A phenylalanine, followed in its loop by a glycine and a proline, marks the site considered here on a bacterial MOSC domain-containing protein. Around it lie other hydrophobic side chains, along with lysines and glutamates. The binder is a nanobody, and residues are numbered sequentially along each chain shown, not by an antibody scheme. All structures and outcomes come from computation, and none has been checked by experiment.

The target sequence, which may be one domain of the protein, is: MAKMAFNMVFTKHPNGTYEPSRKVKLGKELSGPGKYFSHSNYFGPINIADLSGCEIEAVEEGDTLVIKEFS

The starting nanobody is: QVQLQESGGGLVQAGGSLRLSCAASGSSVDLYFMGWYRQAPGKQRELVAVILDDLKLYADSVKGRFTISRDNAKNTVYLQMDSLRPEDTAVYYCNAMSIENPDDNYWGQGTQVTVSS

In silico complex, binder last:
């Protein structure tokens, strides 16, 4: 389990959207580069862009960062 | 299709602890974003915590004090509330939001938590 800054995993773009810098897993959902999260995008009750001030707890599984918590 | 029943609310002094339970029936909790919300009088309902598989998210106001967890064998989600403050006084609601269809959401009836100073 590793703890890291949000911006080590998600890159902020000039239009205010966030893109994973690598393959990530959120619950059962796979995501990665080429996917964009705005403040209008929801994953269930979660808005990833709204979490930009958080830290991320995650585990490496192969080439994928499995996100366990936003804190 | 999913019925949710909260329990564990009550009156507690500031600095105290409570554990809320949300027992689900009709479907498995692992098919849903399971969450706790709260509503104080005159305020909008707000997200407190959500769990999906091992993924957890907490509101800033409760980080480090509250812990969400799940017991799939009991089909039950918990909210452990430590270091309680008067500002945590609210009705607490359990929610299940379908992973596959977010418009499918289910709410419990709520359990009152009152924190006295």
């Amino acid at each position: 389990m590793a703890k890291m800054a949000f911006n080590m995993v998600f890159t902020k773009h000039p239009n205010g959207t966030y893109e994973p810098s690598r393959k990530v897993k959120l619950g059962k959902e796979l995501s990665g580069p080429g996917k964009y999260f705005s403040h209008s995008n929801y994953f269930g009750p979660i808005n990833i862009a709204d979490l930009s001030g958080c830290e991320i707890e995650a585990v490496e599984e192969g080439d994928t960062l499995v996100i366990k918590e936003f804190s | 299709q999913v019925q949710l029943q909260e329990s564990g609310g009550g009156l507690v002094q500031a600095g105290g602890s409570l554990r809320l339970s949300c027992a689900a029936s009709g479907s498995s909790v692992d098919l849903y974003f399971m969450g706790w919300y709260r509503q104080a009088p005159g305020k909008q309902r707000e997200l407190v915590a959500v769990i999906l598989d091992d993924l957890k998210l907490y509101a800033d106001s409760v980080k480090g004090r509250f812990t969400i967890s799940r017991d799939n064998a009991k089909n039950t989600v918990y909210l452990q509330m430590d270091s309680l403050r008067p500002e945590d006084t609210a009705v607490y609601y359990c929610n299940a939001m379908s992973i596959e269809n977010p418009d499918d959401n289910y709410w419990g009836q709520g359990t009152q938590v009152t924190v006295s100073s």

CDR2 supplies most of the starting contacts, running alongside the target strand that bears K68, while binder F33 in CDR1 rests on the target's F43, G44 and P45. Each mutant is made from, and compared with, the parent sequence, meaning the best design so far. Edited positions always belong to the binder.

The first mutant changes L to I at position 52 and M to L at position 97. L52 lies against target G27 and F43, and M97, in CDR3, against target G44. The ranking hardly moves, and the parent sequence stays. L97 still meets the glycine, whereas I52 only grazes its two partners, which suggests that somewhat looser packing is tolerated here.

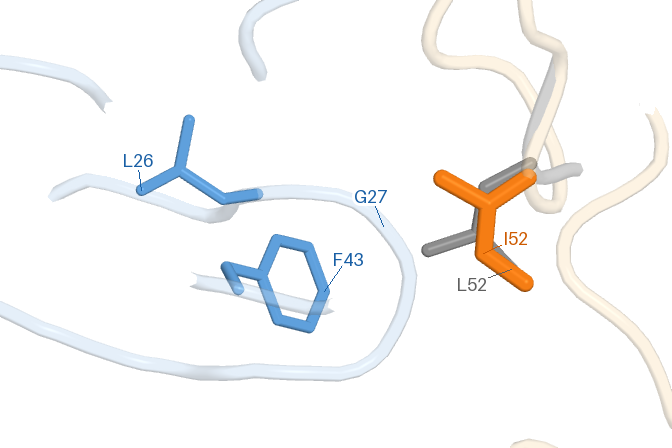
L to I at position 52, with the old side chain in gray, the new one in orange, and target L26, G27 and F43 in blue. The close-ups each come from a single predicted structure, whose polar contacts are dashed; the text counts only contacts that most of the models share.

F to M at position 33 is then paired with D to Y at position 53. F33 covers the target loop from F43 to P45, and D53 touches target G27 and K28. This mutant ranks far lower and cannot be placed reliably on the target. Losing a flat ring or adding a bulky one could each be responsible.

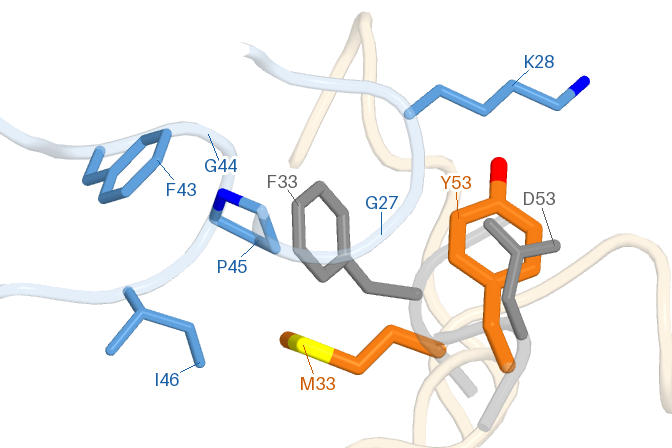
D to Y at position 53 and F to M at position 33, with target G27, K28 and F43 to I46.

Another mutant combines D to W at position 30 with V to Y at position 50. D30 only brushes target K28, while V50 sits on target P45 and I46. Predicted affinity decreases sharply, and no dependable model of the complex emerges. Tyrosine may crowd a space suited to valine, although the tryptophan cannot be excluded as the cause.

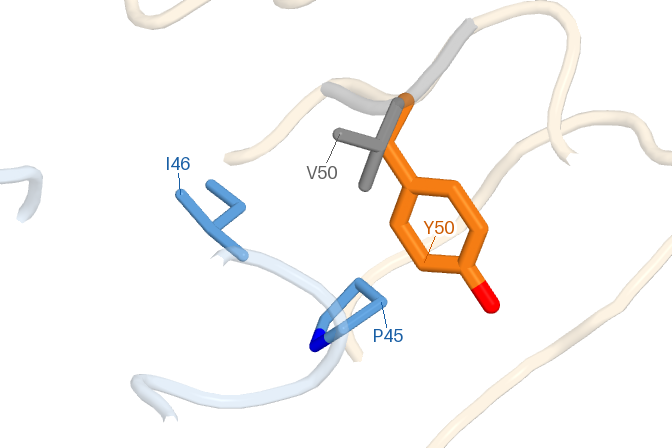
V to Y at position 50, laid onto the parent's pose beside target P45 and I46.

The edit L to V at position 57 shortens a CDR2 side chain that contacts target I46 and the target's helical residue L51. The mutant ranks higher and becomes the parent sequence. V57 keeps both partners, so the contacts alone do not explain the gain. One possibility is that valine, being β-branched, favors an extended backbone in this segment.

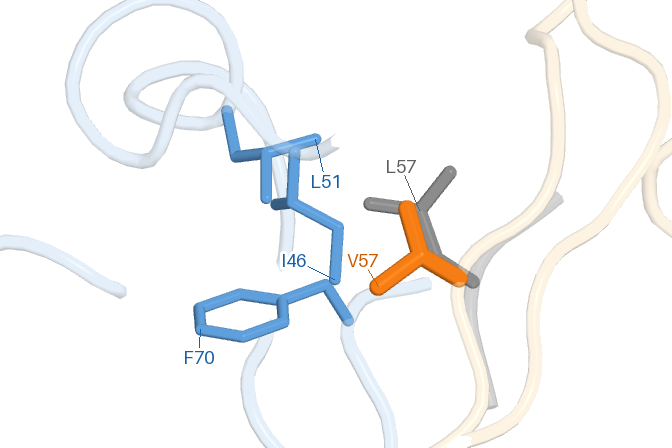
L to V at position 57, with target I46, L51 and F70.

Two residues away, L to P at position 55 replaces a leucine nestled among target L26, I67 and F70. The edit is predicted to be very harmful, leaving the binding geometry uncertain. Proline has less reach and restricts the backbone, so it probably both vacates this hydrophobic patch and distorts CDR2.

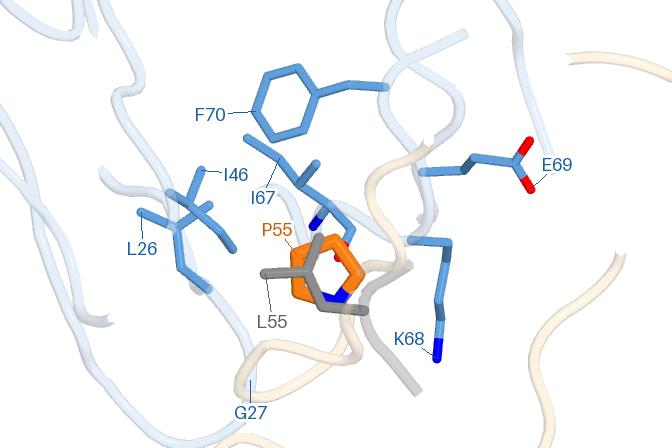
L to P at position 55, superimposed on the parent's pose near target L26, I67 and F70.

D to T at position 53 removes an aspartate that, in the current parent, touches target G27 and K28, hydrogen bonding to the lysine's backbone and pairing with its charge. The edit is predicted to be harmless, but brings no gain and is not kept. T53 retains the packing without either polar link, and binder D30 takes up a salt bridge to target K28, which may compensate.

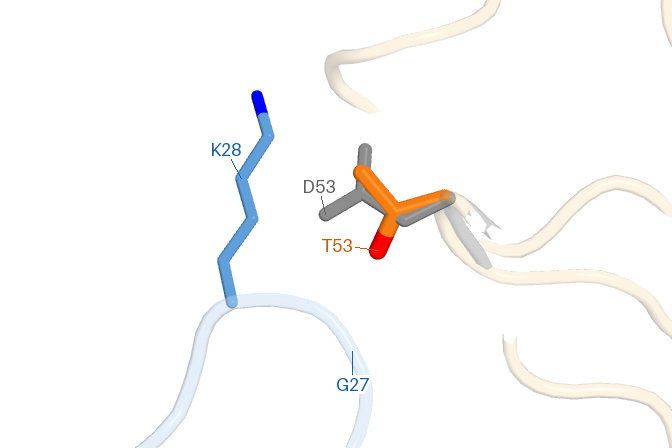
D to T at position 53, beside target G27 and K28.

The next mutant carries K to R at position 56 and P to L at position 102. K56 makes main-chain hydrogen bonds with the backbone of target K68 and F70, whereas P102, in CDR3, has no lasting contact. Predicted affinity increases, and both edits enter the parent sequence. R56 keeps the backbone bond to K68, drops the one to F70 and forms a salt bridge with target E69, while L102 reaches target G44. Binder V57 and M97 also gain contact with target F70 and P45, respectively. Either the charge pair or the fuller cover of the loop could explain the improvement.

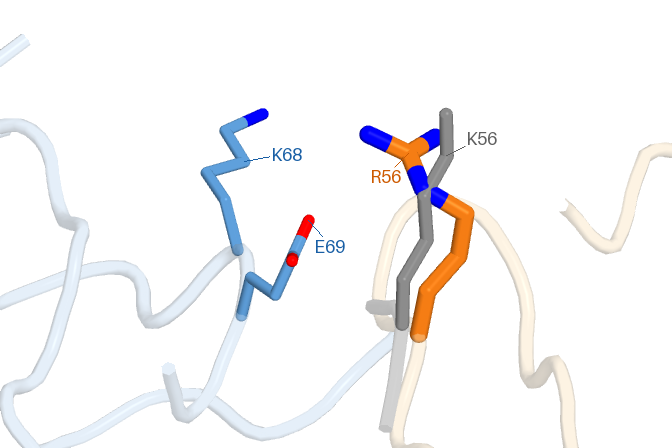
K to R at position 56, with target K68 and E69.

Also in CDR3, I to M at position 99 alters a residue that leans on target E29. Predicted affinity is essentially unchanged, and isoleucine is retained. M99 makes no consistent contact with the target, implying that this packing contributes little.

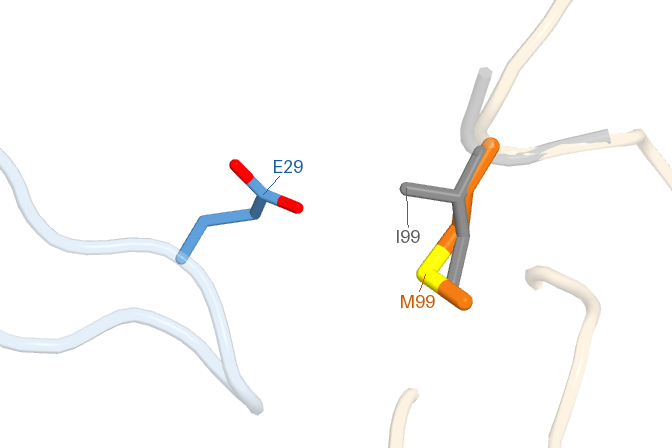
I to M at position 99, near target E29.

D to S at position 53 comes together with L to I at position 55. D53 touches target G27 and K28 and bonds to the latter's backbone, and L55 contacts target L26, I67 and F70. The pair ranks much lower, with no trustworthy arrangement of the two chains. Since threonine is tolerated at 53, suspicion falls on isoleucine, whose branch near the backbone may fit the patch poorly, but neither edit is tested alone.

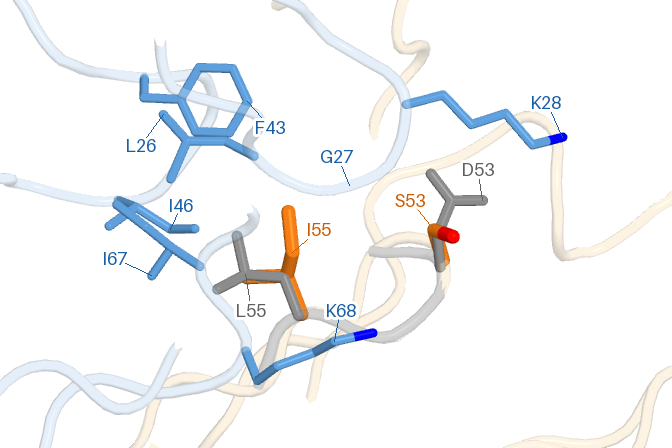
L to I at position 55 and D to S at position 53, laid onto the parent's pose near target L26, G27, K28 and I67.

D to E at position 30 is combined with L to F at position 55. In the parent, D30 has no stable partner and L55 still meets target L26, I67 and F70. The combination is predicted to be helpful and becomes the parent sequence. F55 keeps the leucine's partners and adds target F43, I46 and K68, and the backbone of E30 hydrogen bonds to target K28. Binder D53 and V57 give up their packing against target K28 and F70, respectively. The larger ring appears to fill a hydrophobic pocket between the target's strands and its F43 loop.

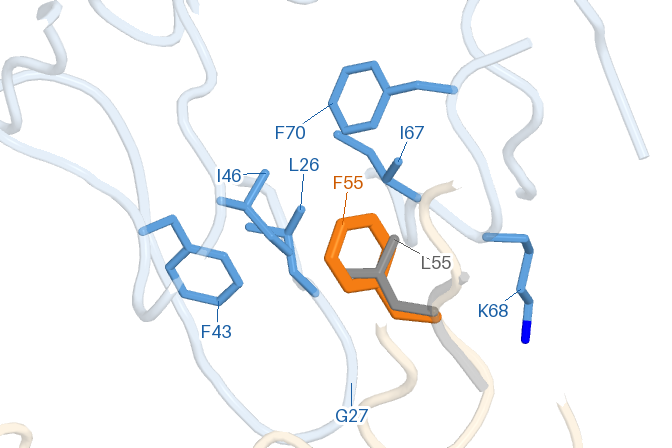
L to F at position 55, among target L26, F43, I46, I67, K68 and F70.

F to Y at position 33 adds a hydroxyl to the ring lying on target F43, G44 and P45. A large decrease in predicted affinity follows. Y33 hydrogen bonds to target E29 and the backbone of target K28, and lies against E29 and P45, but leaves F43 and G44. Binder V50 loses target P45, binder L52 trades target F43 for K28, and the bond from binder E30 disappears, although binder F55 and V57 gain target G27 and F70. The new polar bonds seem a poor exchange for close packing on the loop.

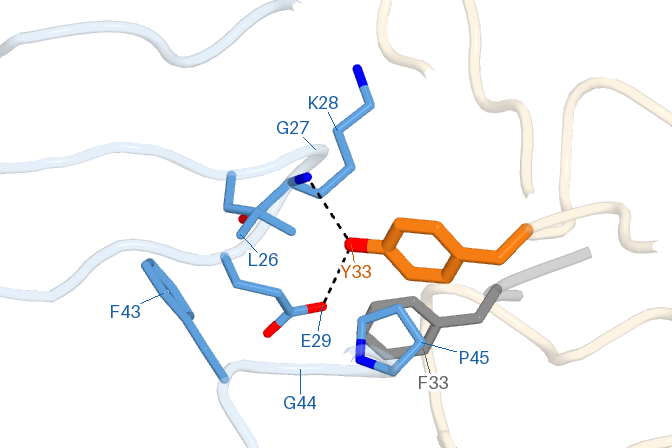
F to Y at position 33, with target K28, E29 and F43 to P45.

Within CDR2, L to P at position 52 accompanies D to G at position 54. L52 contacts target G27 and F43, and D54 rests against target K68 in a salt bridge. This mutant ranks far below the parent. P52 keeps only F43, and G54 scarcely reaches target I67 and K68. Binder residues 56 to 58 gain backbone bonds or packing with target F70, but binder E30 and D53 lose their polar links to target K28, and binder V50 loses target P45. Lost charge pairing and a reshaped turn are both plausible causes.

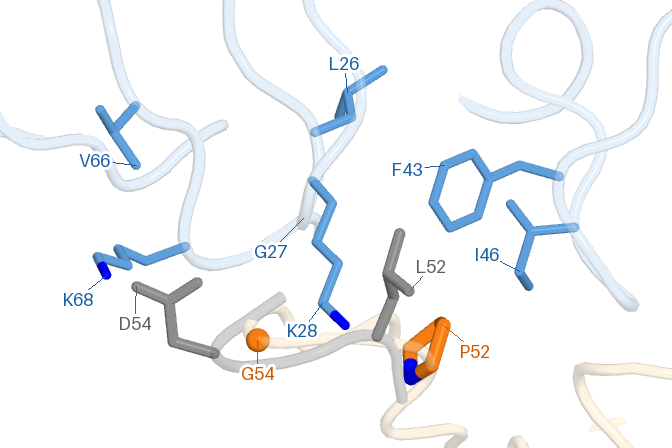
L to P at position 52 and D to G at position 54, with target G27, K28, F43 and K68.

F to Y at position 55 modifies the ring surrounded by target L26, F43, I46, I67, K68 and F70. The edit is predicted to be severely harmful, and the complex can no longer be modelled with confidence. A likely reason is the cost of burying a hydroxyl among mostly nonpolar groups.

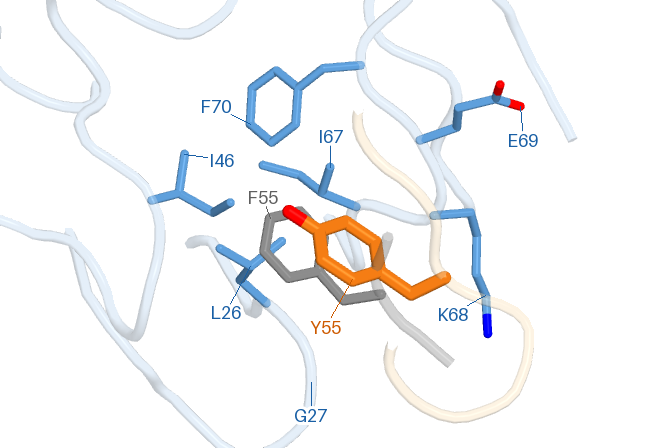
F to Y at position 55, near target L26, I46, I67 and F70.

F to L at position 55 returns the original residue to that same pocket while leaving binder E30 in place. The mutant ranks lower. L55 reaches only target L26, I67 and F70. Binder E30 and I99 lose their contacts with target K28 and E29, while binder D53 and K63 gain packing with target K28 and S71. This reversal isolates a benefit of phenylalanine, probably its fuller occupation of the pocket.

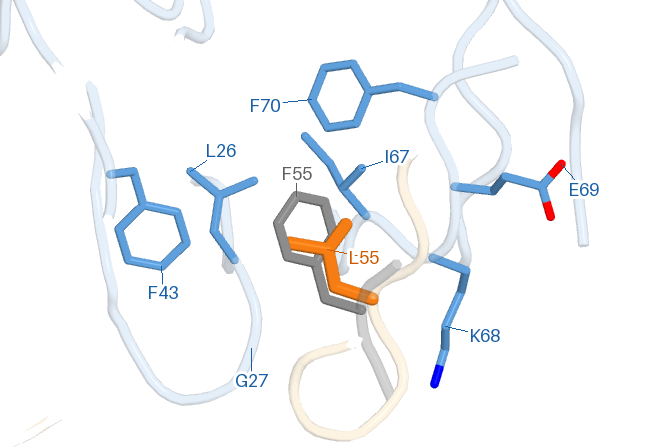
F to L at position 55, with target L26, F43, I67 and F70.

V to I at position 50 is tried alongside F to Y at position 55. V50 lies on target P45 and I46, and F55 spans the pocket from target F43 to F70. Predicted affinity decreases steeply, with no well-defined binding mode. The tyrosine does comparable damage alone, so little can be learned about isoleucine at 50.

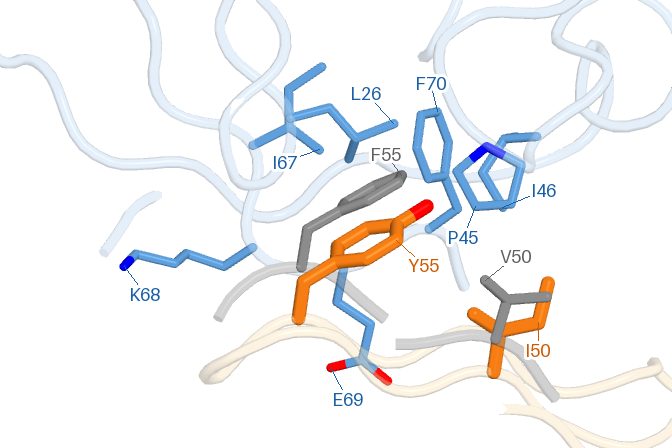
F to Y at position 55 and V to I at position 50, with target L26, P45, I46, I67 and F70.

E to S at position 30 joins F to Y at position 33. E30 bonds through its backbone to target K28, and F33 covers target F43 to P45. Together the edits are predicted to be strongly harmful. S30 has no persistent contact, and Y33 again bonds to target K28 and E29 at the expense of F43 and G44. Its neighbors shift much as before, and binder D53 also loses target G27. The tyrosine is probably sufficient to explain the result.

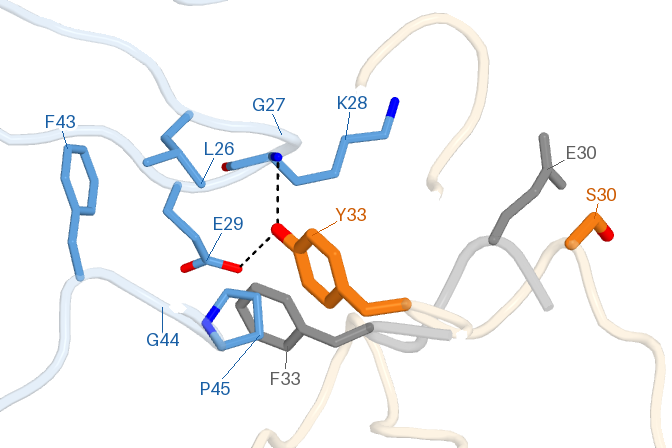
F to Y at position 33 and E to S at position 30, with target K28, E29 and F43 to P45.

F to L at position 33 and I to N at position 99 change the residues touching the target's F43 loop and E29, respectively. The mutant ranks far lower, and its placement on the target is unresolved. Because methionine at 99 sheds the E29 contact without penalty, the missing ring at 33 is the likelier cause, though asparagine may add a cost of its own.

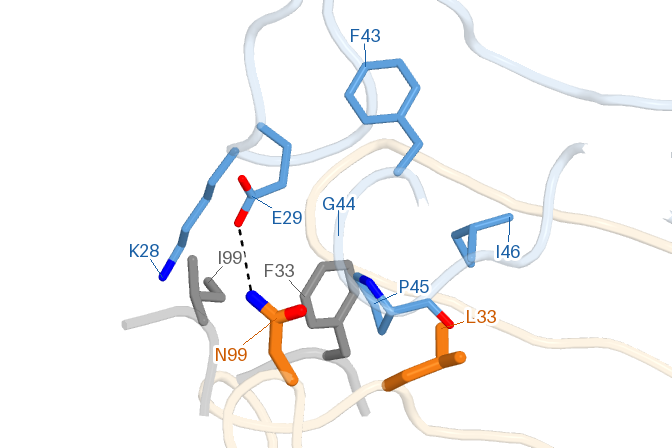
F to L at position 33 and I to N at position 99, with target E29 and F43 to I46.

F to E at position 55 is made with I to V at position 99. F55 occupies the hydrophobic pocket, and I99 abuts target E29. Predicted affinity decreases greatly, and no credible complex is obtained. Placing a carboxylate among nonpolar side chains is presumably much more costly than trimming an isoleucine, although the two effects are not separated.

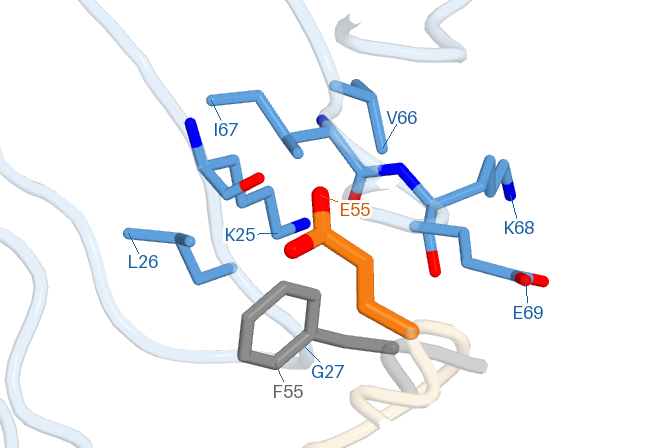
F to E at position 55, overlaid on the parent's pose near target L26, I67, K68 and E69.

The best design overall is therefore the parent sequence carrying D to E at position 30, L to F at position 55, K to R at position 56, L to V at position 57 and P to L at position 102. It ranks far higher than the starting nanobody, and its interface is predicted with confidence.

Its sequence is: QVQLQESGGGLVQAGGSLRLSCAASGSSVELYFMGWYRQAPGKQRELVAVILDDFRVYADSVKGRFTISRDNAKNTVYLQMDSLRPEDTAVYYCNAMSIENLDDNYWGQGTQVTVSS

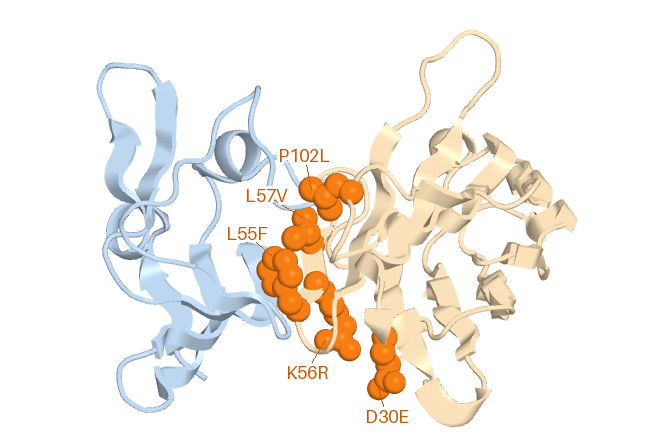
The whole final complex, with the target in pale blue, the binder in pale orange and the side chains that differ from the start as orange spheres.

Against this target, the predictions favor a binder built around two nonpolar aromatic rings. Binder F55 fills the pocket lined by target L26, F43, I46, I67 and F70, where leucine serves less well, and binder F33 covers the target loop from F43 to P45. Aliphatic residues at 50, 52 and 57 pack around them, with valine preferred to leucine at 57. Binder D53 and D54 pair with target K28 and K68, though threonine is tolerated at 53, and the backbone of binder residue 56 bonds to the target strand. Arginine at 56 and leucine at 102 are supported only as a pair, and the arginine's salt bridge is absent from the final model. Glutamate at 30 has no demonstrated benefit of its own, and positions 97 and 99 accept conservative hydrophobic replacements.

The predictions most clearly disfavor tyrosine at 33 or 55, even where the hydroxyl makes new hydrogen bonds, and proline at 55. On the weaker evidence of paired edits, they also argue against a nonaromatic residue at 33, a charged or β-branched one at 55, a bulky ring at 30, 50 or 53, and proline at 52 with glycine at 54.